# A nanobody against a phage head-tail adapter protein

The starting design is a nanobody that lays its CDR3 loop along a strand of its target, a phage head-tail adapter protein. Every structure and every verdict on binding here comes from a computed prediction, not a measurement.

Target sequence: MKYDAVIYLITETDGQDDIGNYKPIKMKRKVYANPFTVGRAEFSAAAQKGLKPEYSFQVNTIDYASEEKAEYLGQEYDVYRTQQSGDKTTVYLTKRVANGRN

Starting nanobody: EVQLVESGGGLVQPGGSLRLSCAASGRIFRNSIMAWFRQAPGQEREFVAGIRWGNGKLLYADSVRGRFTNSRDNSKNTLYLQMNSLRAEDTAVYYCAATGDDYVARARNEEFYDYWGQGTLVTVSS

In silico complex, binder last:
Amino acid sequence: MKYDAVIYLITETDGQDDIGNYKPIKMKRKVYANPFTVGRAEFSAAAQKGLKPEYSFQVNTIDYASEEKAEYLGQEYDVYRTQQSGDKTTVYLTKRVANGRN
Amino acid sequence: EVQLVESGGGLVQPGGSLRLSCAASGRIFRNSIMAWFRQAPGQEREFVAGIRWGNGKLLYADSVRGRFTNSRDNSKNTLYLQMNSLRAEDTAVYYCAATGDDYVARARNEEFYDYWGQGTLVTVSS
């Protein structure tokens, strides 16, 4: 398998700014991935949950650390579902469809 | 298969504190979120606080941020909610819930939670 796409997996954790206000710390990590086409079954299942799939990518499972967001081609997406099969994990991406809070 | 049992609810005065516990039986996977929801009389159930088990990420509703603290004990599969500076509007039945591995994007959306406890009542009254 060739990993010829680049995505950035994004982690946000609690933090504080210089005066003690809540401020999430955002960290990005570059990951090589195989782009997959999102099939009709995934579109149908996601629509029932109010989600619109945009992309899916296969990454090595060791590269996925339960990140909730990803960046692809300069645009940020929510990871809404993952599927692990052995040493590979597929991440499914959607654009935010609500206020963007998790 | 996961079973969840809450404890620690009770009656407390405004400004007081309580600590809720949720004991999980069974395995909690790395992608699972364990969370607290609450339901006041006549209201829809709402998200309070959560933790993604595998990376420890904490999530809070705005109404409780700064007052409530989630924590966990991985060795006991137990989620804790420390509730400080309690207010009358915090009165509710508090439910512990856990997601499956498949869904990671919408921790605040209760339809993603496969496992639910029976609830523990918290009453904040003078």
């Amino acid at each position: 398998m060739k990993y010829d796409a680049v995505i950035y997996l994004i982690t946000e954790t609690d933090g504080q700014d210089d005066i003690g206000n809540y401020k999430p710390i955002k960290m990005k990590r570059k990951v090589y991935a195989n782009p997959f086409t999102v099939g009709r079954a995934e579109f149908s299942a996601a629509a029932q949950k109010g989600l619109k799939p945009e992309y899916s990518f296969q990454v090595n499972t060791i590269d996925y650390a339960s990140e909730e967001k990803a960046e692809y081609l300069g645009q940020e997406y929510d990871v809404y579902r993952t599927q692990q099969s052995g040493d590979k994990t597929t991440v499914y991406l959607t654009k935010r469809v609500a206020n963007g809070r998790n | 298969e996961v079973q969840l049992v809450e404890s620690g609810g009770g009656l407390v005065q405004p400004g007081g504190s309580l600590r809720l516990s949720c004991a999980a039986s069974g395995r909690i996977f790395r992608n699972s979120i364990m969370a607290w929801f609450r339901q006041a009389p006549g209201q829809e159930r709402e998200f309070v606080a959560g933790i993604r088990w595998g990376n420890g990420k904490l999530l809070y509703a705005d109404s409780v941020r700064g007052r409530f603290t989630n924590s966990r004990d991985n060795s006991k599969n137990t989620l804790y909610l420390q509730m400080n500076s309690l207010r009358a509007e915090d009165t509710a039945v508090y439910y512990c819930a856990a997601t499956g591995d498949d869904y990671v994007a919408r921790a605040r959306n209760e339809e993603f939670y496969d496992y639910w406890g029976q609830g523990t009542l918290v009453t904040v009254s003078s």

Numbering is sequential along each chain, not by an antibody scheme. The binder's Asp102, Val104 and Ala105 form backbone hydrogen bonds with target Thr82, Tyr80 and Val79, respectively. Its Tyr103 and Phe112 rest against target Lys49, while Arg52 and Lys57 in CDR2 form salt bridges with target Glu68. All swaps are in the binder, and each trial is compared with the running best, initially this design.

## Trial 1. Positions 57, 106 and 112

Swapping lysine 57 to threonine, arginine 106 to lysine and phenylalanine 112 to valine weakens the modelled interaction. In the starting design, Lys57 pairs with target Glu68 and Phe112 meets target Lys49, while Arg106 only grazes the surface. Shorter side chains at 57 and 112 may forfeit those contacts, but the variant cannot be placed reliably.

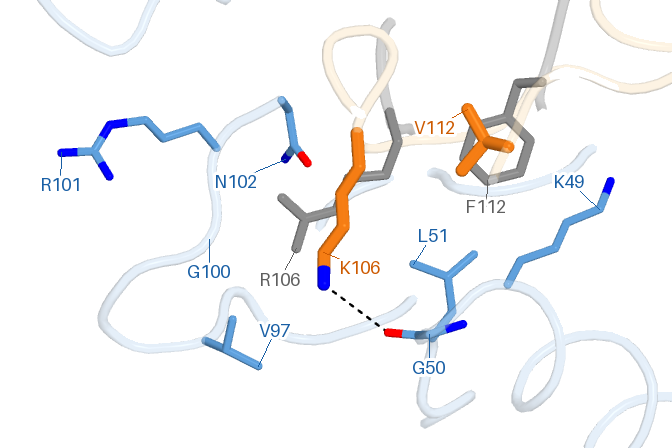
Arginine 106 to lysine and phenylalanine 112 to valine near target Lys49, Leu51 and Asn102, with old side chains gray, new ones orange and target residues blue. Only one of the repeated predictions is pictured each time, with dashes for its possible hydrogen bonds; the text goes by what most predictions agree on, which may be fewer bonds.

## Trial 2. Position 57

Lysine 57 to tyrosine, alone, is predicted to be harmful. No dependable pose emerges, but a neutral ring cannot replace the salt bridge to target Glu68, which suggests that this charge pair supports the starting arrangement.

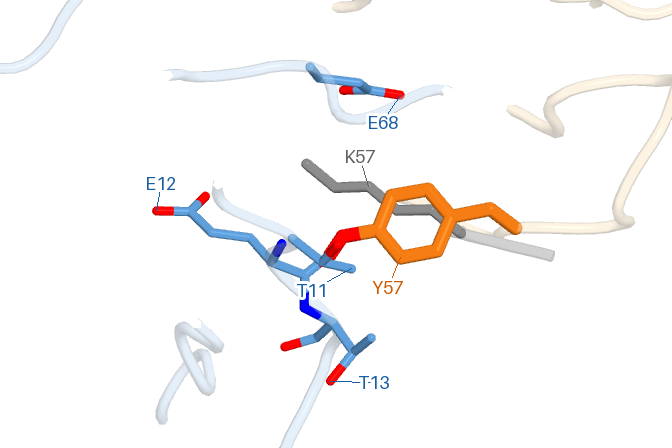
Lysine 57 to tyrosine, with target Glu12 and Glu68.

## Trial 3. Positions 101, 105 and 108

With aspartate 101 to threonine, alanine 105 to serine and arginine 108 to threonine, the modelled interaction gets weaker. Beforehand, Asp101 has no steady partner, Ala105 lies along target Val79 and Tyr80, and Arg108 hydrogen-bonds to the backbone of target Asn102. The new pose is uncertain, and no single swap can be blamed.

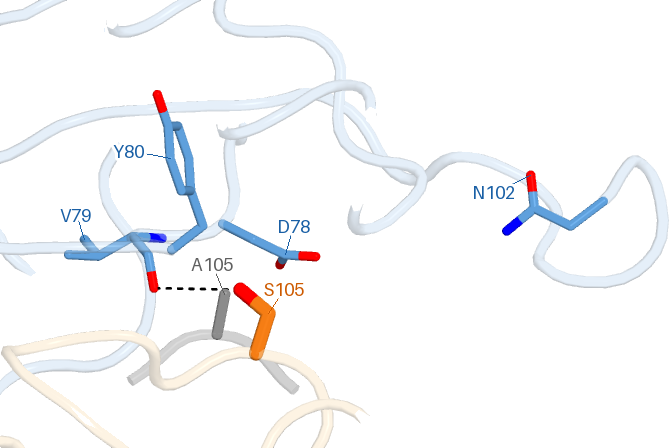
Alanine 105 to serine, with target Asp78, Val79 and Tyr80.

## Trial 4. Positions 31, 103 and 111

Asparagine 31 to isoleucine, tyrosine 103 to phenylalanine and glutamate 111 to arginine are together predicted to be helpful, and all three enter the running best. Position 31 gives up its hydrogen bond to target Thr82, and the ring at 103 keeps target Lys49 but leaves Arg81. Where Glu111 only brushes target Lys49, Arg111 hydrogen-bonds to its backbone.

The pose also shifts. Ala105 now touches target Asp78, Arg108 replaces Lys57 as the partner of target Glu68, and the binder's Asp62 loses a salt bridge to target Arg101. The gain may come from this rearrangement as a whole.

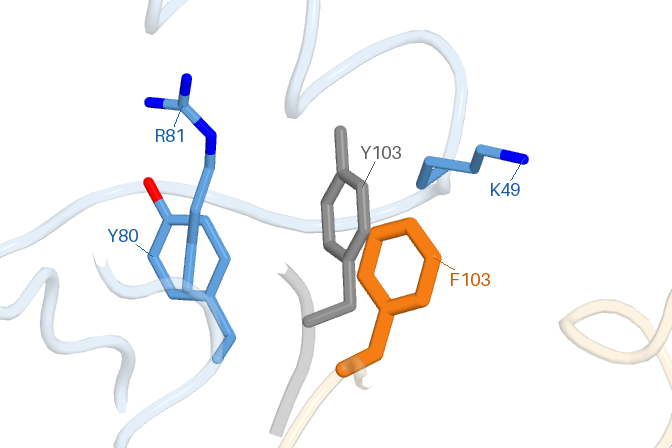
Tyrosine 103 to phenylalanine, with target Lys49, Tyr80 and Arg81.

## Trial 5. Positions 57, 109 and 112

Lysine 57 to leucine, asparagine 109 to glutamine and phenylalanine 112 to glutamate make the modelled interaction much weaker. In the running best, Lys57 makes little contact, Asn109 meets target Asn102 and Phe112 meets target Lys49. Glutamate could pair with that lysine's charge but would cover its hydrocarbon stem poorly, one possible cause that the unresolved pose cannot confirm.

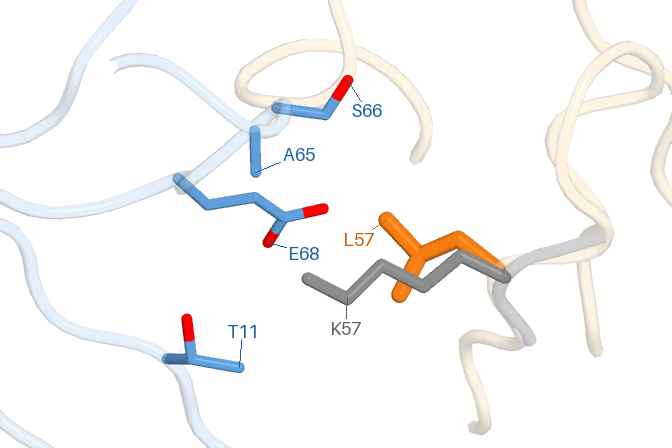
Lysine 57 to leucine, with the variant laid onto the earlier pose near target Ala65, Ser66 and Glu68.

## Trial 6. Positions 52, 103 and 104

Combining arginine 52 to glycine, phenylalanine 103 to isoleucine and valine 104 to threonine is predicted to be very harmful. Arg52 has no consistent contact to lose, whereas Phe103 leans on target Lys49 and Val104 on target Glu68 and Val79. Removing a ring and adding a hydroxyl may spoil this packing, though the new geometry is unclear.

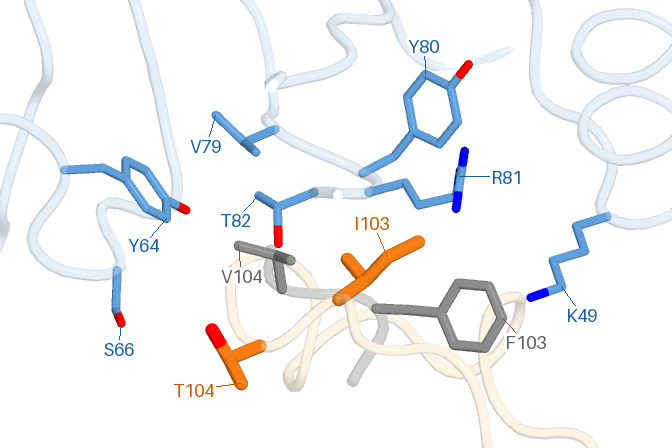
Valine 104 to threonine and phenylalanine 103 to isoleucine, with target Lys49, Val79 and Arg81.

## Trial 7. Position 106

Arginine 106 to tyrosine strengthens the modelled interaction and is carried forward. The arginine touches target Leu51 and Asn102 and forms a salt bridge with target Asp78. Tyrosine keeps all three neighbours, now hydrogen-bonding to Asp78, and adds target Tyr80 and Thr94. Its ring probably suits this partly nonpolar patch, while its hydroxyl still gives the carboxylate a partner.

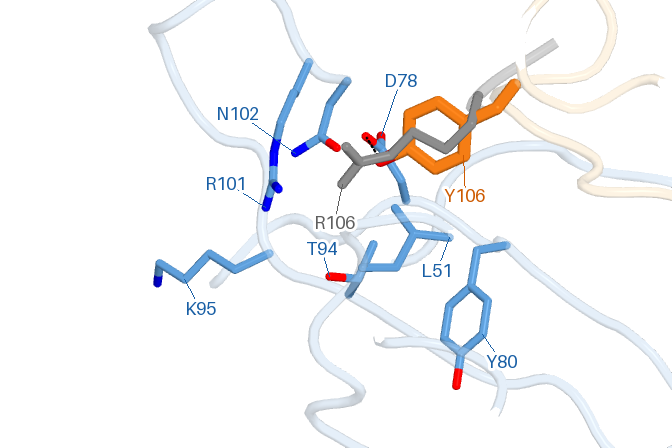
Arginine 106 to tyrosine, with target Leu51, Asp78, Tyr80 and Thr94.

## Trial 8. Positions 105 and 111

After alanine 105 to tyrosine and arginine 111 to tryptophan, the modelled interaction is far weaker. Ala105 fits against target Glu68 and Asp78 while its backbone bonds to target Val79, so a large ring may not fit. Tryptophan may also lose Arg111's bond to target Lys49. There is no trustworthy pose to distinguish these explanations.

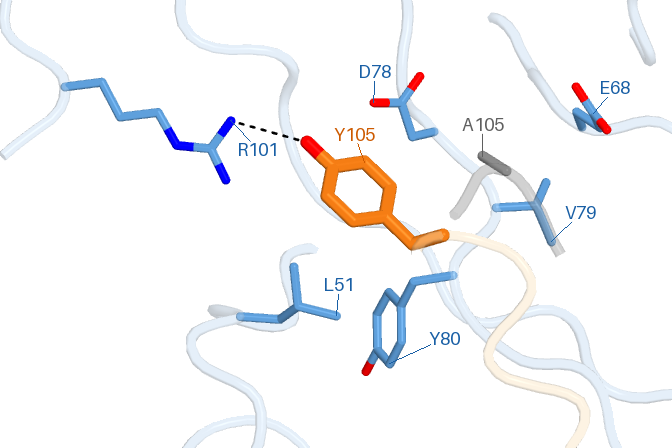
Alanine 105 to tyrosine, with target Glu68, Asp78 and Val79.

## Trial 9. Positions 104 and 108

Valine 104 to threonine with arginine 108 to glycine is predicted to do substantial harm. Threonine adds polarity where valine packs against target Glu68 and Val79 through Arg81, and glycine cannot keep the salt bridge to Glu68. Either could matter, and the variant's placement is uncertain.

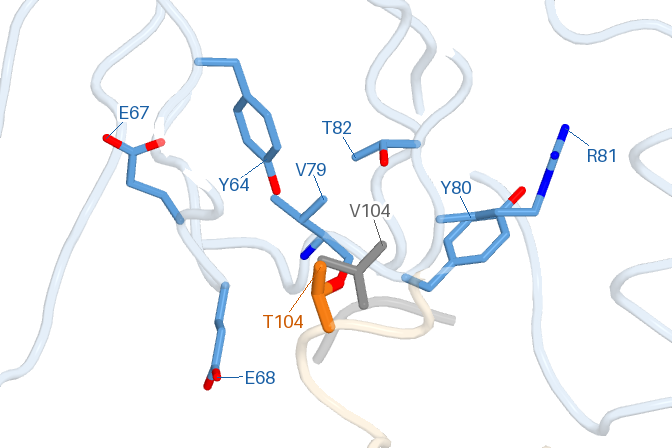
Valine 104 to threonine, with target Glu68, Val79, Tyr80 and Arg81.

## Trial 10. Positions 105, 106 and 111

Alanine 105 to serine, tyrosine 106 to arginine and arginine 111 to histidine sharply weaken the modelled interaction, leaving no reliable pose. Undoing the tyrosine packing of trial 7 probably contributes. The other swaps may disturb the fit beside target Asp78 and the bond to target Lys49.

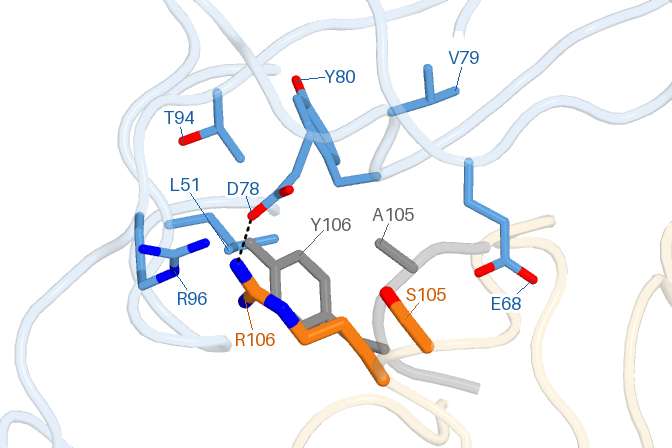
Tyrosine 106 to arginine and alanine 105 to serine, with target Leu51, Asp78 and Tyr80.

## Trial 11. Position 104

By itself, valine 104 to arginine is predicted to be very harmful. Valine nestles among target Glu68, Val79, Tyr80 and Arg81. Although Glu68 offers an opposite charge, a long cationic side chain may crowd the site or be repelled by Arg81; the model does not settle where it goes.

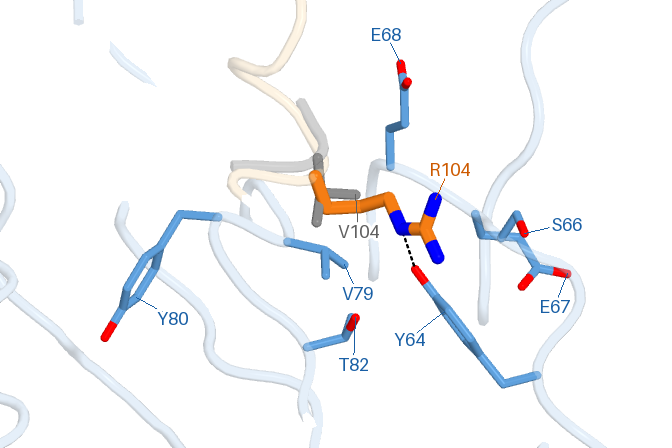
Valine 104 to arginine, with target Glu68, Val79 and Tyr80.

## Trial 12. Positions 103 and 104

With phenylalanine 103 to tyrosine and valine 104 to proline, the modelled interaction gets stronger, and both join the running best. The ring at 103 moves from target Lys49 to Arg81. Pro104 keeps valine's contacts with target Glu68, Val79 and Arg81 and trades Tyr80 for Thr82, while the binder's Lys57 gains a bond to the backbone of target Ser66. Proline restricts backbone motion and may hold the loop in a fitting shape, but this trial does not separate the two swaps.

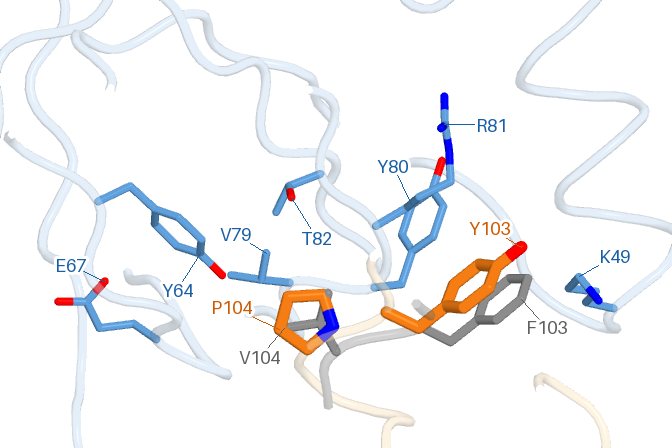
Valine 104 to proline and phenylalanine 103 to tyrosine, with target Lys49, Val79, Arg81 and Thr82.

## Trial 13. Positions 31, 55 and 104

Isoleucine 31 to asparagine, asparagine 55 to phenylalanine and proline 104 to valine leave the modelled interaction much weaker. Asn31 regains its bond to target Thr82, and Phe55 exchanges a hydrogen bond to target Ser66 for packing there and on Ala65. Val104 merely skims target Tyr80. The binder also loses Asp101's salt bridge to target Arg81 and a hydrogen bond from Asp102 to target Thr82. A looser hold on the strand seems to outweigh the restored pairing of Arg52 with target Glu68.

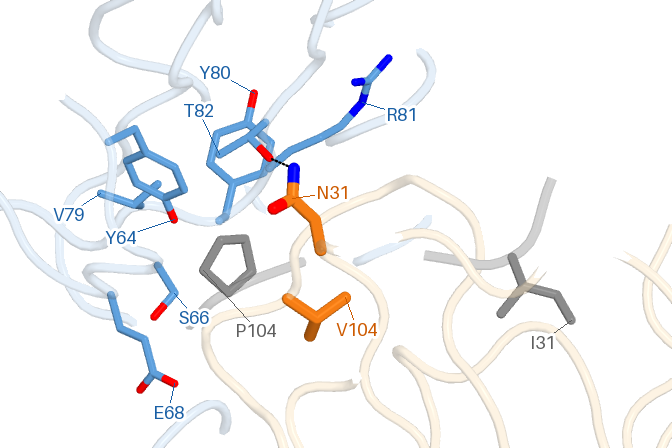
Proline 104 to valine and isoleucine 31 to asparagine, with target Tyr80, Arg81 and Thr82.

## Trial 14. Position 31

Isoleucine 31 to asparagine alone is predicted to be harmless, with about the same result, and the running best keeps isoleucine. Neither side chain holds a steady contact here, which may explain the tolerance. Ala105 loses touch with target Glu68 at no evident cost.

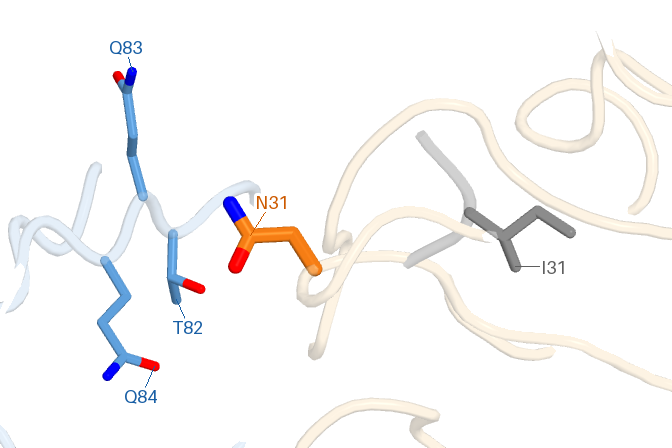
Isoleucine 31 to asparagine, with the old binder laid onto the new pose near target Thr82, Gln83 and Gln84.

## Trial 15. Position 104

Trimming proline 104 to alanine weakens the modelled interaction. Alanine retains target Val79 but loses Glu68, Arg81 and Thr82, and the binder's Lys57 releases target Ser66. New contacts from Arg52 to target Glu68 and from Arg108 to target Asn102 do not compensate. This isolated swap suggests that proline's ring matters, through packing, rigidity or both.

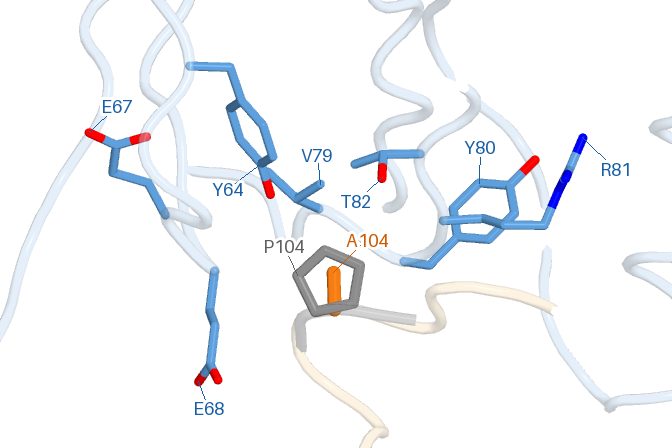
Proline 104 to alanine, with target Glu68, Val79, Arg81 and Thr82.

## Trial 16. Positions 55 and 104

For asparagine 55 to lysine with proline 104 to asparagine, the predicted harm is large. Position 55 moves its hydrogen bond from target Ser66 to the backbone of target Tyr64. Asn104 bonds to target Tyr64 and the backbones of Glu67 and Val79, but loses the packing against Arg81 and Thr82. Polar groups must shed water to form such bonds, so they may not repay the loss of proline.

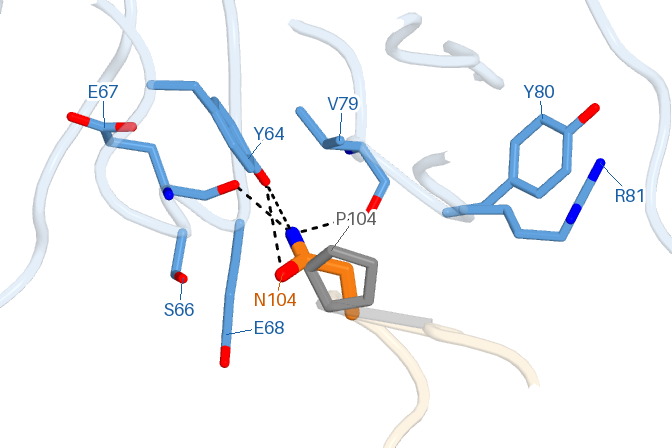
Proline 104 to asparagine, with target Tyr64, Glu67 and Val79.

## Trial 17. Positions 31 and 105

Isoleucine 31 to asparagine plus alanine 105 to glycine greatly weakens the modelled interaction. Since the first swap is neutral in trial 14, glycine is the likely cause. Its backbone still bonds to target Val79, but the methyl group that meets target Glu68 and Asp78 is gone, and the loop may be more flexible.

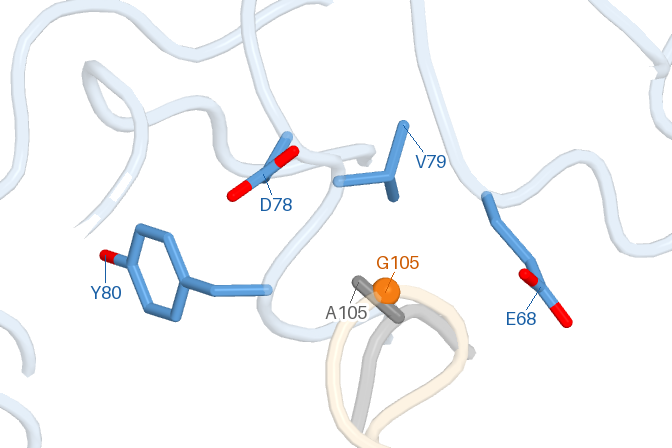
Alanine 105 to glycine, with target Glu68, Asp78 and Val79.

## Trial 18. Positions 104, 108 and 111

Proline 104 to alanine, arginine 108 to asparagine and arginine 111 to serine are predicted to be very harmful, and no clear pose results. Alanine alone costs less in trial 15. The extra damage suggests a role for Arg108's salt bridge to target Glu68, Arg111's bond to target Lys49, or both.

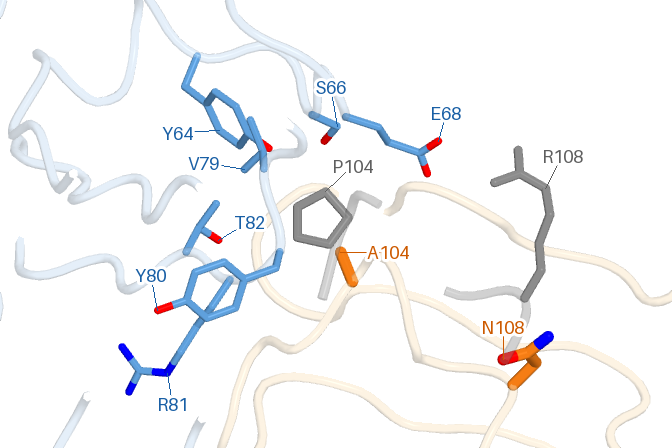
Proline 104 to alanine and arginine 108 to asparagine, with target Glu68, Val79 and Arg81.

## What this target wants from a binder

The overall best is the design from trial 12, with a confidently modelled interface and a predicted interaction far stronger than at the start. It carries Ile31, Pro104, Tyr106 and Arg111, while position 103 is back to its original tyrosine.

Final nanobody: EVQLVESGGGLVQPGGSLRLSCAASGRIFRISIMAWFRQAPGQEREFVAGIRWGNGKLLYADSVRGRFTNSRDNSKNTLYLQMNSLRAEDTAVYYCAATGDDYPAYARNERFYDYWGQGTLVTVSS

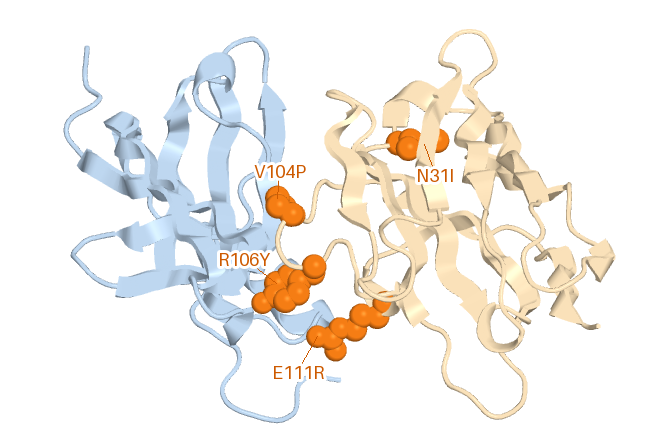
The final complex, with the target pale blue, the binder pale orange and side chains that differ from the start as orange spheres.

The predictions favor a CDR3 fitted closely to the target strand from Asp78 to Thr82, with backbone hydrogen bonds from the binder's Asp102 and Ala105. The clearest preferences are a compact, rigid proline at 104, alanine's small methyl group at 105, and a tyrosine at 106 that covers target Leu51 and Tyr80 while bonding to Asp78.

Around this core, Asp101 and Tyr103 engage target Arg81, Arg108 pairs with target Glu68, and Arg111 and Phe112 hold target Lys49. In CDR2, Arg52, Asn55 and Lys57 hydrogen-bond to target Ser66. These contacts are less individually established, because the evidence comes mostly from combined swaps. Position 31 accepts either isoleucine or asparagine.

The predictions disfavor arginine or alanine at 104, glycine at 105 and arginine at 106. More tentatively, they argue against other polar side chains at 104, anything larger than alanine at 105, and removing the arginines at 108 and 111.